# Side-chain chemistry at the interface of a minibinder and a restriction endonuclease

## The starting interface

The starting design is a 66-residue minibinder that lays two helices against a restriction endonuclease from an unclassified Bacillus. All structures and outcomes here are computed, and none has been tested by experiment.

Target sequence: MKVYKEKQHFYKMDHRSFEYYAAAFLQLTRGLKTHVTKQGRDGGKDIVAYDGKEPIYVEVKHWKGNVGRPAIQKLEGAMSADRVKRGYFITSSGFTKDALEYANKTNITLIDGNELIRHMHL

Starting design: MTKKEIKKLILRSFNLILAMIAMAKDLSEEAVENNPELKKAVDEVFDELGKDMMEAMVEIYKEVLQ

The binder's first helix makes most of the contacts. K8 lies along the target's C-terminal residues, L11 and F14 cover a hydrophobic surface around target Y21 and A24, and K25 forms a salt bridge with target D14. On the second helix, D47 pairs with target R16, while M54, V58 and Y61 follow the target helix from Y20 to L28.

Each mutant is built from, and compared with, the best design so far, called the template. Edits always refer to the binder.

## The surface around target H9 and Y20

The R12E, G50D and M54L mutant is worth a look, because it is predicted to impair binding severely. No reliable pose emerges. In the template, R12 forms a salt bridge with target E6, so glutamate may replace attraction with repulsion. G50D also adds bulk and charge near target Y20, where M54 rests, and the effects cannot be separated.

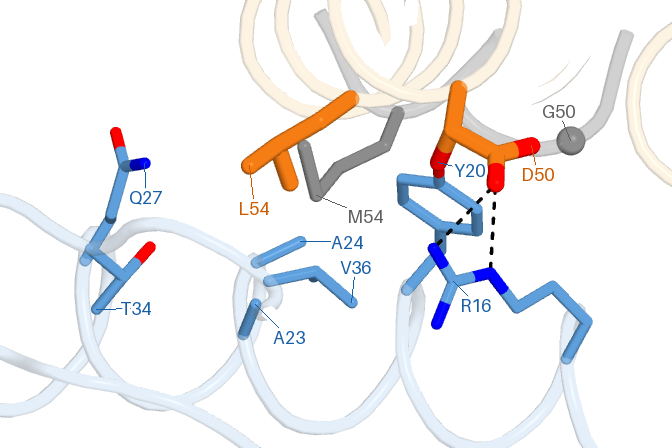
M54L and G50D near target Y20 and A24, with old side chains in gray, new ones in orange and target residues in blue. These views use one predicted model apiece and draw its polar contacts as dashes; the text goes by what most predictions agree on, which may be fewer bonds.

As for R12I with N15Y, the binder ends up far worse in predicted binding and cannot be placed with confidence. Isoleucine cannot keep the salt bridge. N15 sits among target H9, M13, Y21 and M120, hydrogen bonding to H9 and the E6 backbone, in a space that may be too tight for tyrosine.

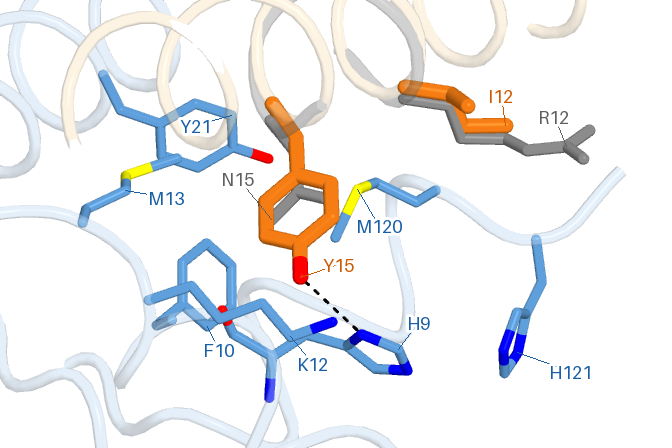
N15Y and R12I beside target H9, M13, Y21 and M120.

If N15S, A19H and K25N go ahead, the template is expected to remain much the better binder. The mutant's pose is uncertain. Its edits shorten a hydrogen-bonding side chain, put a ring where alanine meets target H9, and remove the charge paired with target D14. Any of these could contribute.

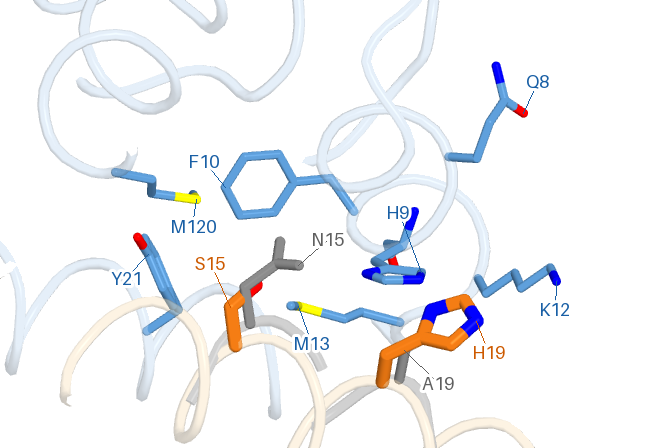
N15S and A19H, laid onto the template's pose, near target H9, K12 and M13.

Consider I10L with N15P, which tends to worsen predicted binding. L10 loses steady contact with target L28. P15 touches target F10 and Y21 but lacks the asparagine's hydrogen bonds, and proline may strain the helix. Binder E5 and K7 also lose contacts with target L122 and L28, respectively.

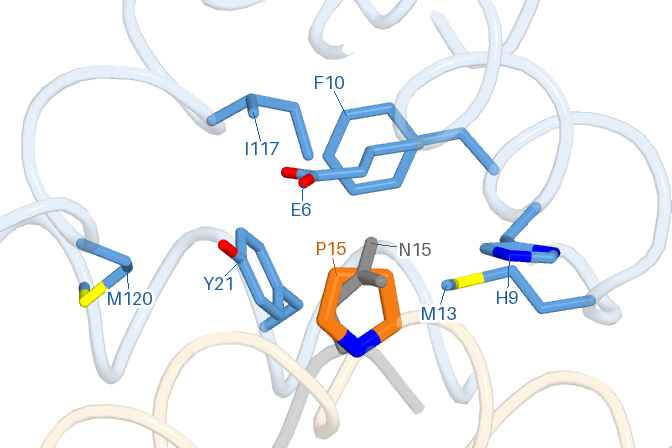
N15P among target H9, F10 and Y21.

The A19I and A22T mutant is set against the template, and its computed binding is superior. I19 reaches beyond target H9 to K12 and M13. T22 keeps the contact with target M13 and adds hydrogen bonds to S17 and the D14 backbone. The alanines apparently left space unfilled, and the gains seem to outweigh N15's lost contacts with target E6 and M13. This mutant becomes the template.

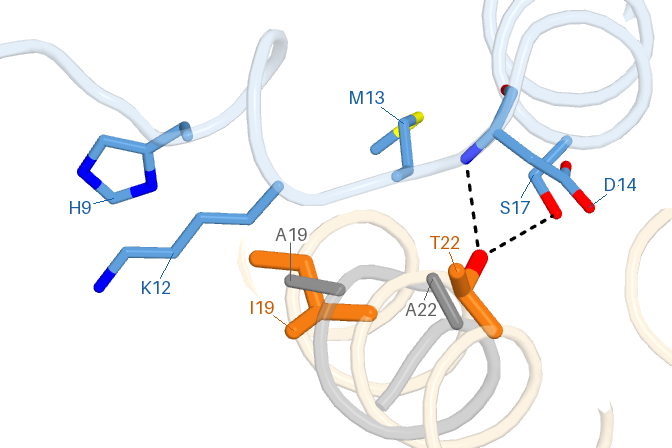
A22T and A19I beside target H9, K12, M13, D14 and S17.

The combination of N15S, K51Q and M54F deserves attention, because it improves predicted binding. S15 hydrogen bonds to target H9, and Q51 to target Y20. F54 spreads a broad, nonpolar ring over target Y20, A23, A24 and T34, reaching further than methionine did. No single edit can take the credit, but serine at 15, part of an earlier losing mutant, is evidently tolerated here. All three edits are carried forward.

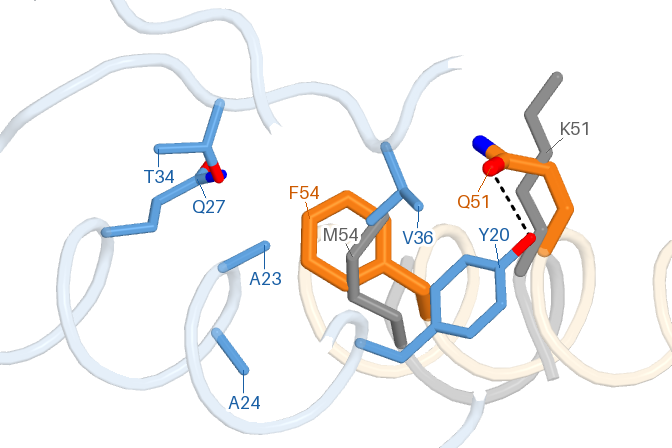
M54F and K51Q near target Y20, A23, A24 and T34.

## Target L28 and the C-terminal tail

As for K7I with Q51V, the modelled binding is far worse, and no dependable pose is found. K7 hydrogen bonds to the backbone of target L28, and Q51 to target Y20. The nonpolar replacements can do neither, and their branching near the backbone may also suit these helical sites poorly.

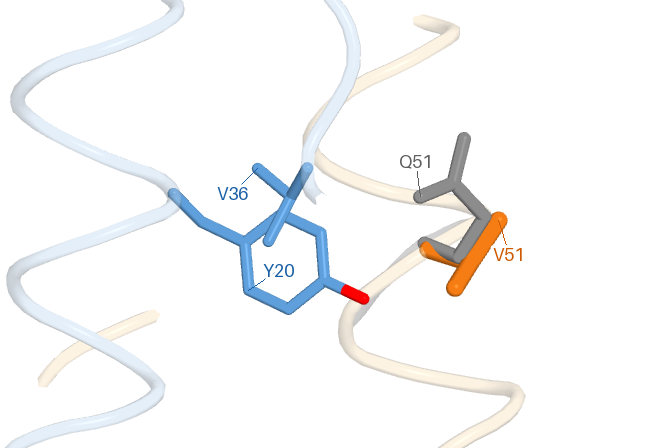
Q51V, laid onto the template's pose, beside target Y20 and V36.

With K8R, L11I and D47L in place, the template is expected to be the better binder by a wide margin. R8 keeps target H119 and the backbone hydrogen bond to H121 but no longer lies against M120 or L122. I11 loses target A24 and F25, suggesting that leucine's shape fits better. L47 still touches target R16 but gives up both that salt bridge and the hydrogen bonding to Y20.

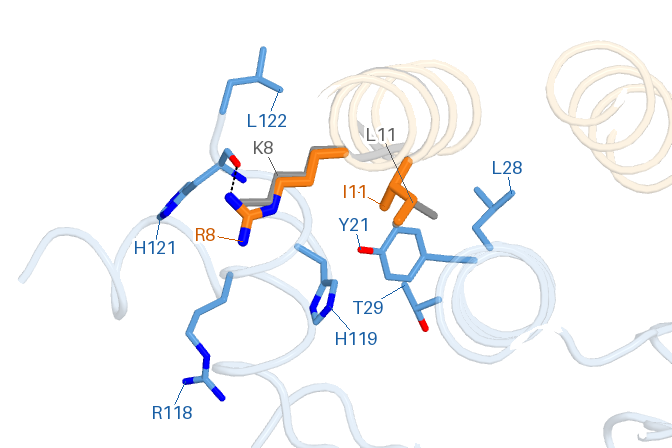
L11I and K8R near target Y21, L28, H119 and H121.

Consider K7A, E29K and I60L, which together tend to improve predicted binding. A7 trades the lysine's hydrogen bond for nonpolar contact with target L28, whose backbone now bonds to binder Y61. A small residue may let the helices settle around this leucine. Positions 29 and 60 make no lasting target contact before or after, so contacts cannot explain any part they play. This mutant is the new template.

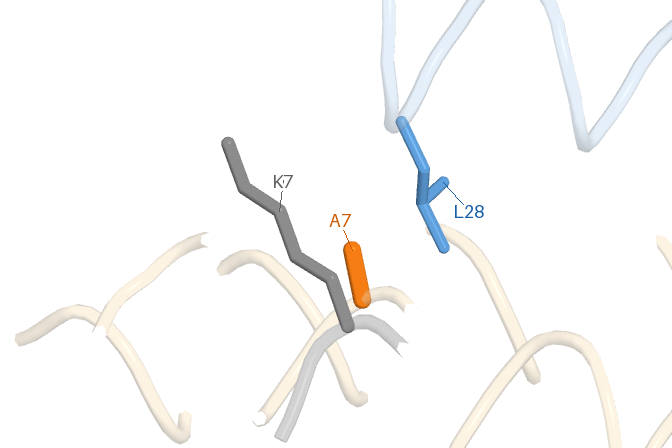
K7A beside target L28.

The L9V, Y61F and L65K mutant is compared with the template, and its computed binding is about the same. V9 still meets target L122, and position 65 stays clear of the target. F61 loses the hydroxyl's hydrogen bond but keeps its ring against target L28. The template is retained.

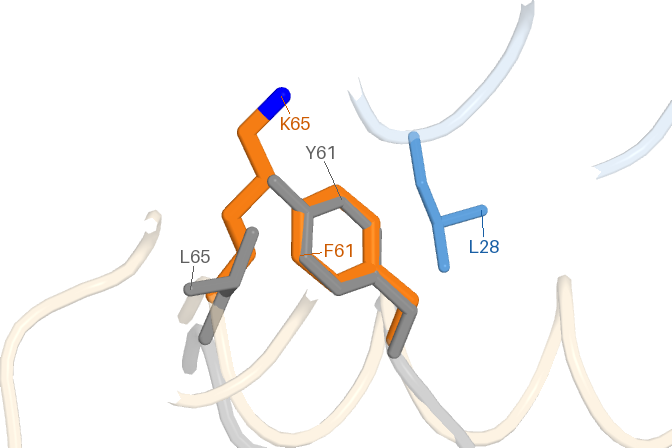
Y61F and L65K, with target L28.

The K39L, Y61F and L65K mutant is also instructive, because it leaves predicted binding about where it was. Neither position 39 nor 65 steadily touches the target, and F61 again covers target L28. Both mutants suggest that the hydroxyl at 61 is dispensable. The template stays.

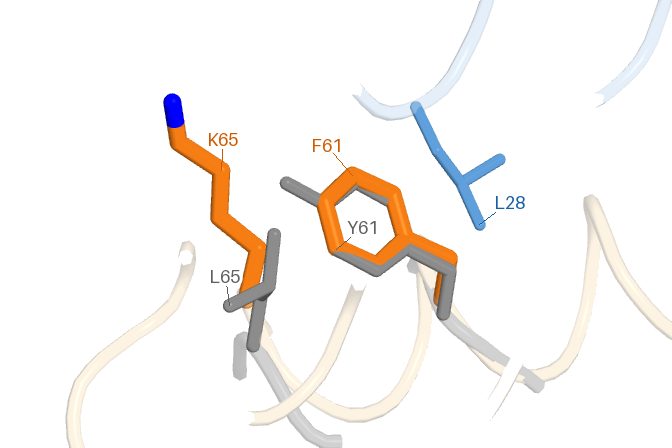
Y61F and L65K near target L28, in the mutant that also carries K39L.

As for K8T, R12Y and Y61L, the binder ends up far worse in predicted binding. The pose shifts. T8, probably too short to follow the target's tail, only grazes target H9 and L122, while Y12 leaves target M120 for H9 and M13. L61 still touches target L28, though without a hydrogen bond, and binder A7 and I10 lose that leucine.

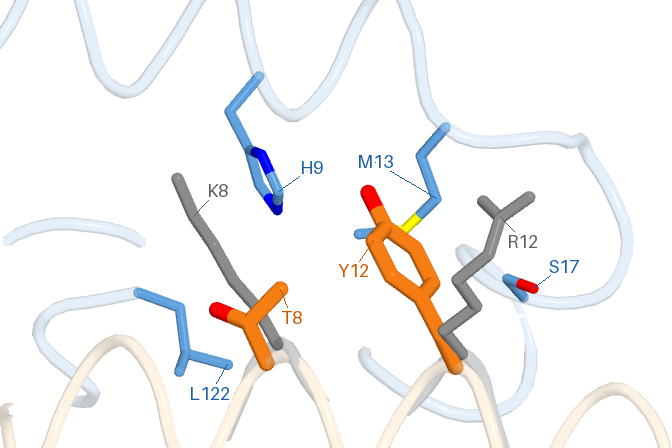
K8T and R12Y near target H9, M13 and L122, with the old binder laid onto the new pose.

## The target M13 loop and the hydrophobic centre

If A7E, I19A and T22S are introduced, the template is expected to remain the better binder. E7 brings a charge to target L28 and scarcely touches it, and binder Y61 loses its hydrogen bond there. A19 only brushes target H9 and M13. S22 keeps the threonine's hydrogen bonds, so lost nonpolar contact is a plausible cause.

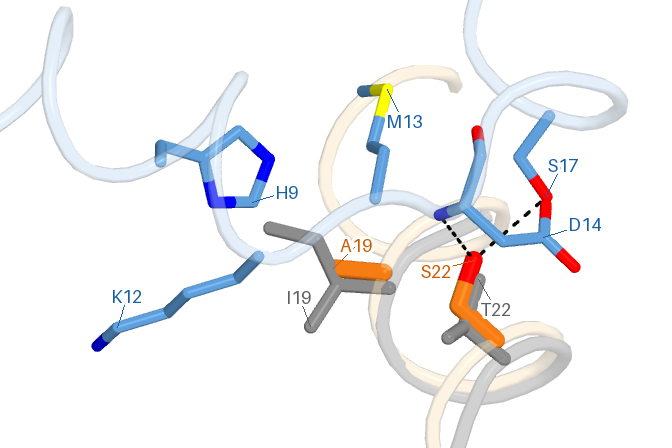
T22S and I19A beside target H9, K12, M13, D14 and S17.

Consider I19V, F54D and V58I, which together sharply worsen predicted binding and leave the pose unresolved. Aspartate puts a charge where the ring covered target Y20, A23 and A24, probably at a high cost in desolvation. The subtler edits, beside target H9 and Q27, cannot be judged separately.

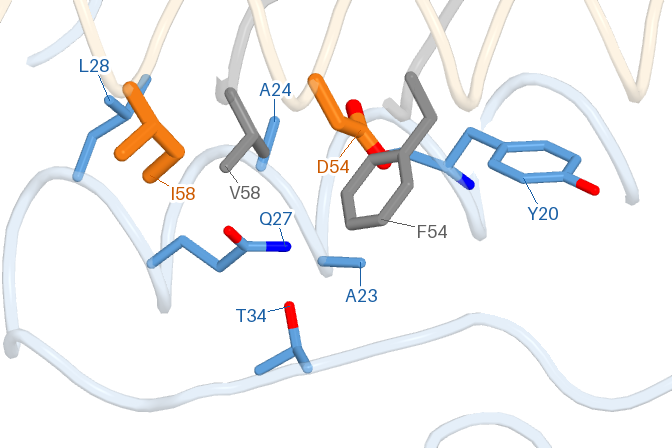
F54D and V58I near target Y20, A23, A24 and Q27.

The L11K, S15N and F54M mutant is set against the template, and its computed binding is far inferior. K11 abandons target Y21, A24, F25 and L28 for M120, as might be expected of a charge placed on a hydrophobic patch. N15 lacks the serine's bond to target H9, while M54 keeps the same neighbours as phenylalanine. Binder K8 loses target H119 and approaches the like-charged target K2.

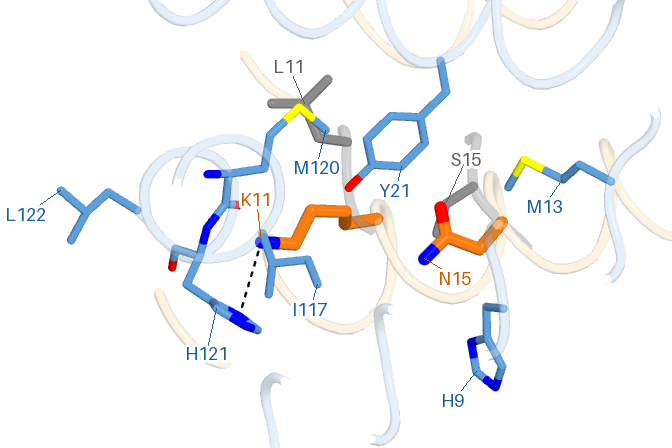
L11K and S15N among target H9, M13, Y21 and M120.

The L11M and F14M pair merits a look, because it is predicted to impair binding greatly. M11 keeps all of the leucine's partners, but M14 holds only target A24, losing Y20 and Y21. A flexible chain may be a poor substitute for a ring against these tyrosines, although the contacts do not rule out a cost at 11.

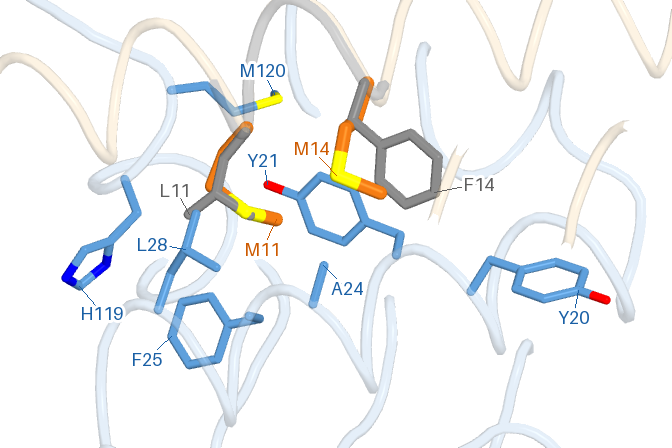
L11M and F14M near target Y20, Y21, A24, F25 and L28.

As for K8R, F14A and S15A, predicted binding ends up worse. R8 keeps only target H119, A14 makes no steady contact, and A15 cannot hydrogen bond to target H9. The contacts do not explain why this mutant suffers less than the preceding one.

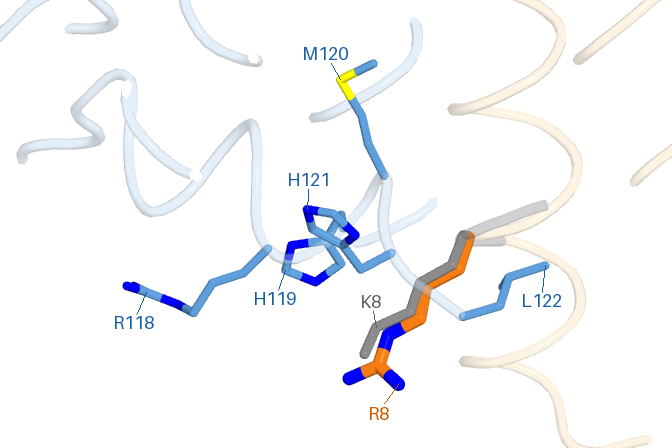
K8R beside target H119, M120, H121 and L122.

## What the target asks of a binder

The best design is the template that emerged from the K7A, E29K and I60L mutant, and it also carries N15S, A19I, A22T, K51Q and M54F. It is predicted to bind far better than the starting design, with a confidently modelled interface.

Final design: MTKKEIAKLILRSFSLILIMITMAKDLSKEAVENNPELKKAVDEVFDELGQDMFEAMVELYKEVLQ

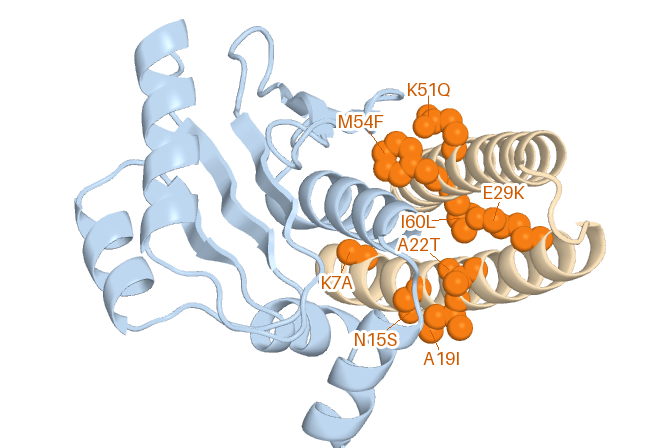
The final complex, with the target in pale blue, the binder in pale orange and the side chains that differ from the start as orange spheres.

Since every mutant combines edits, the preferences at individual positions are inferences. The predictions favor a hydrophobic centre, with binder L11, F14 and F54 covering the target helix from Y20 to L28. Around target L28, they favor a small residue at binder position 7 and a ring at 61, either tyrosine or phenylalanine. Near target H9 and M13, they favor a small hydrogen-bonding side chain at binder position 15, isoleucine at 19 and threonine at 22.

Polar residues complete the interface. Binder K8 follows the target's tail, R12 rests against target M120, K25 and D47 pair with target D14 and R16, and Q51 bonds to target Y20. The predictions argue against charge at binder positions 11 and 54, loss of the ring at 14, tyrosine or proline at 15, arginine or threonine at 8, and nonpolar replacements at 47 and 51.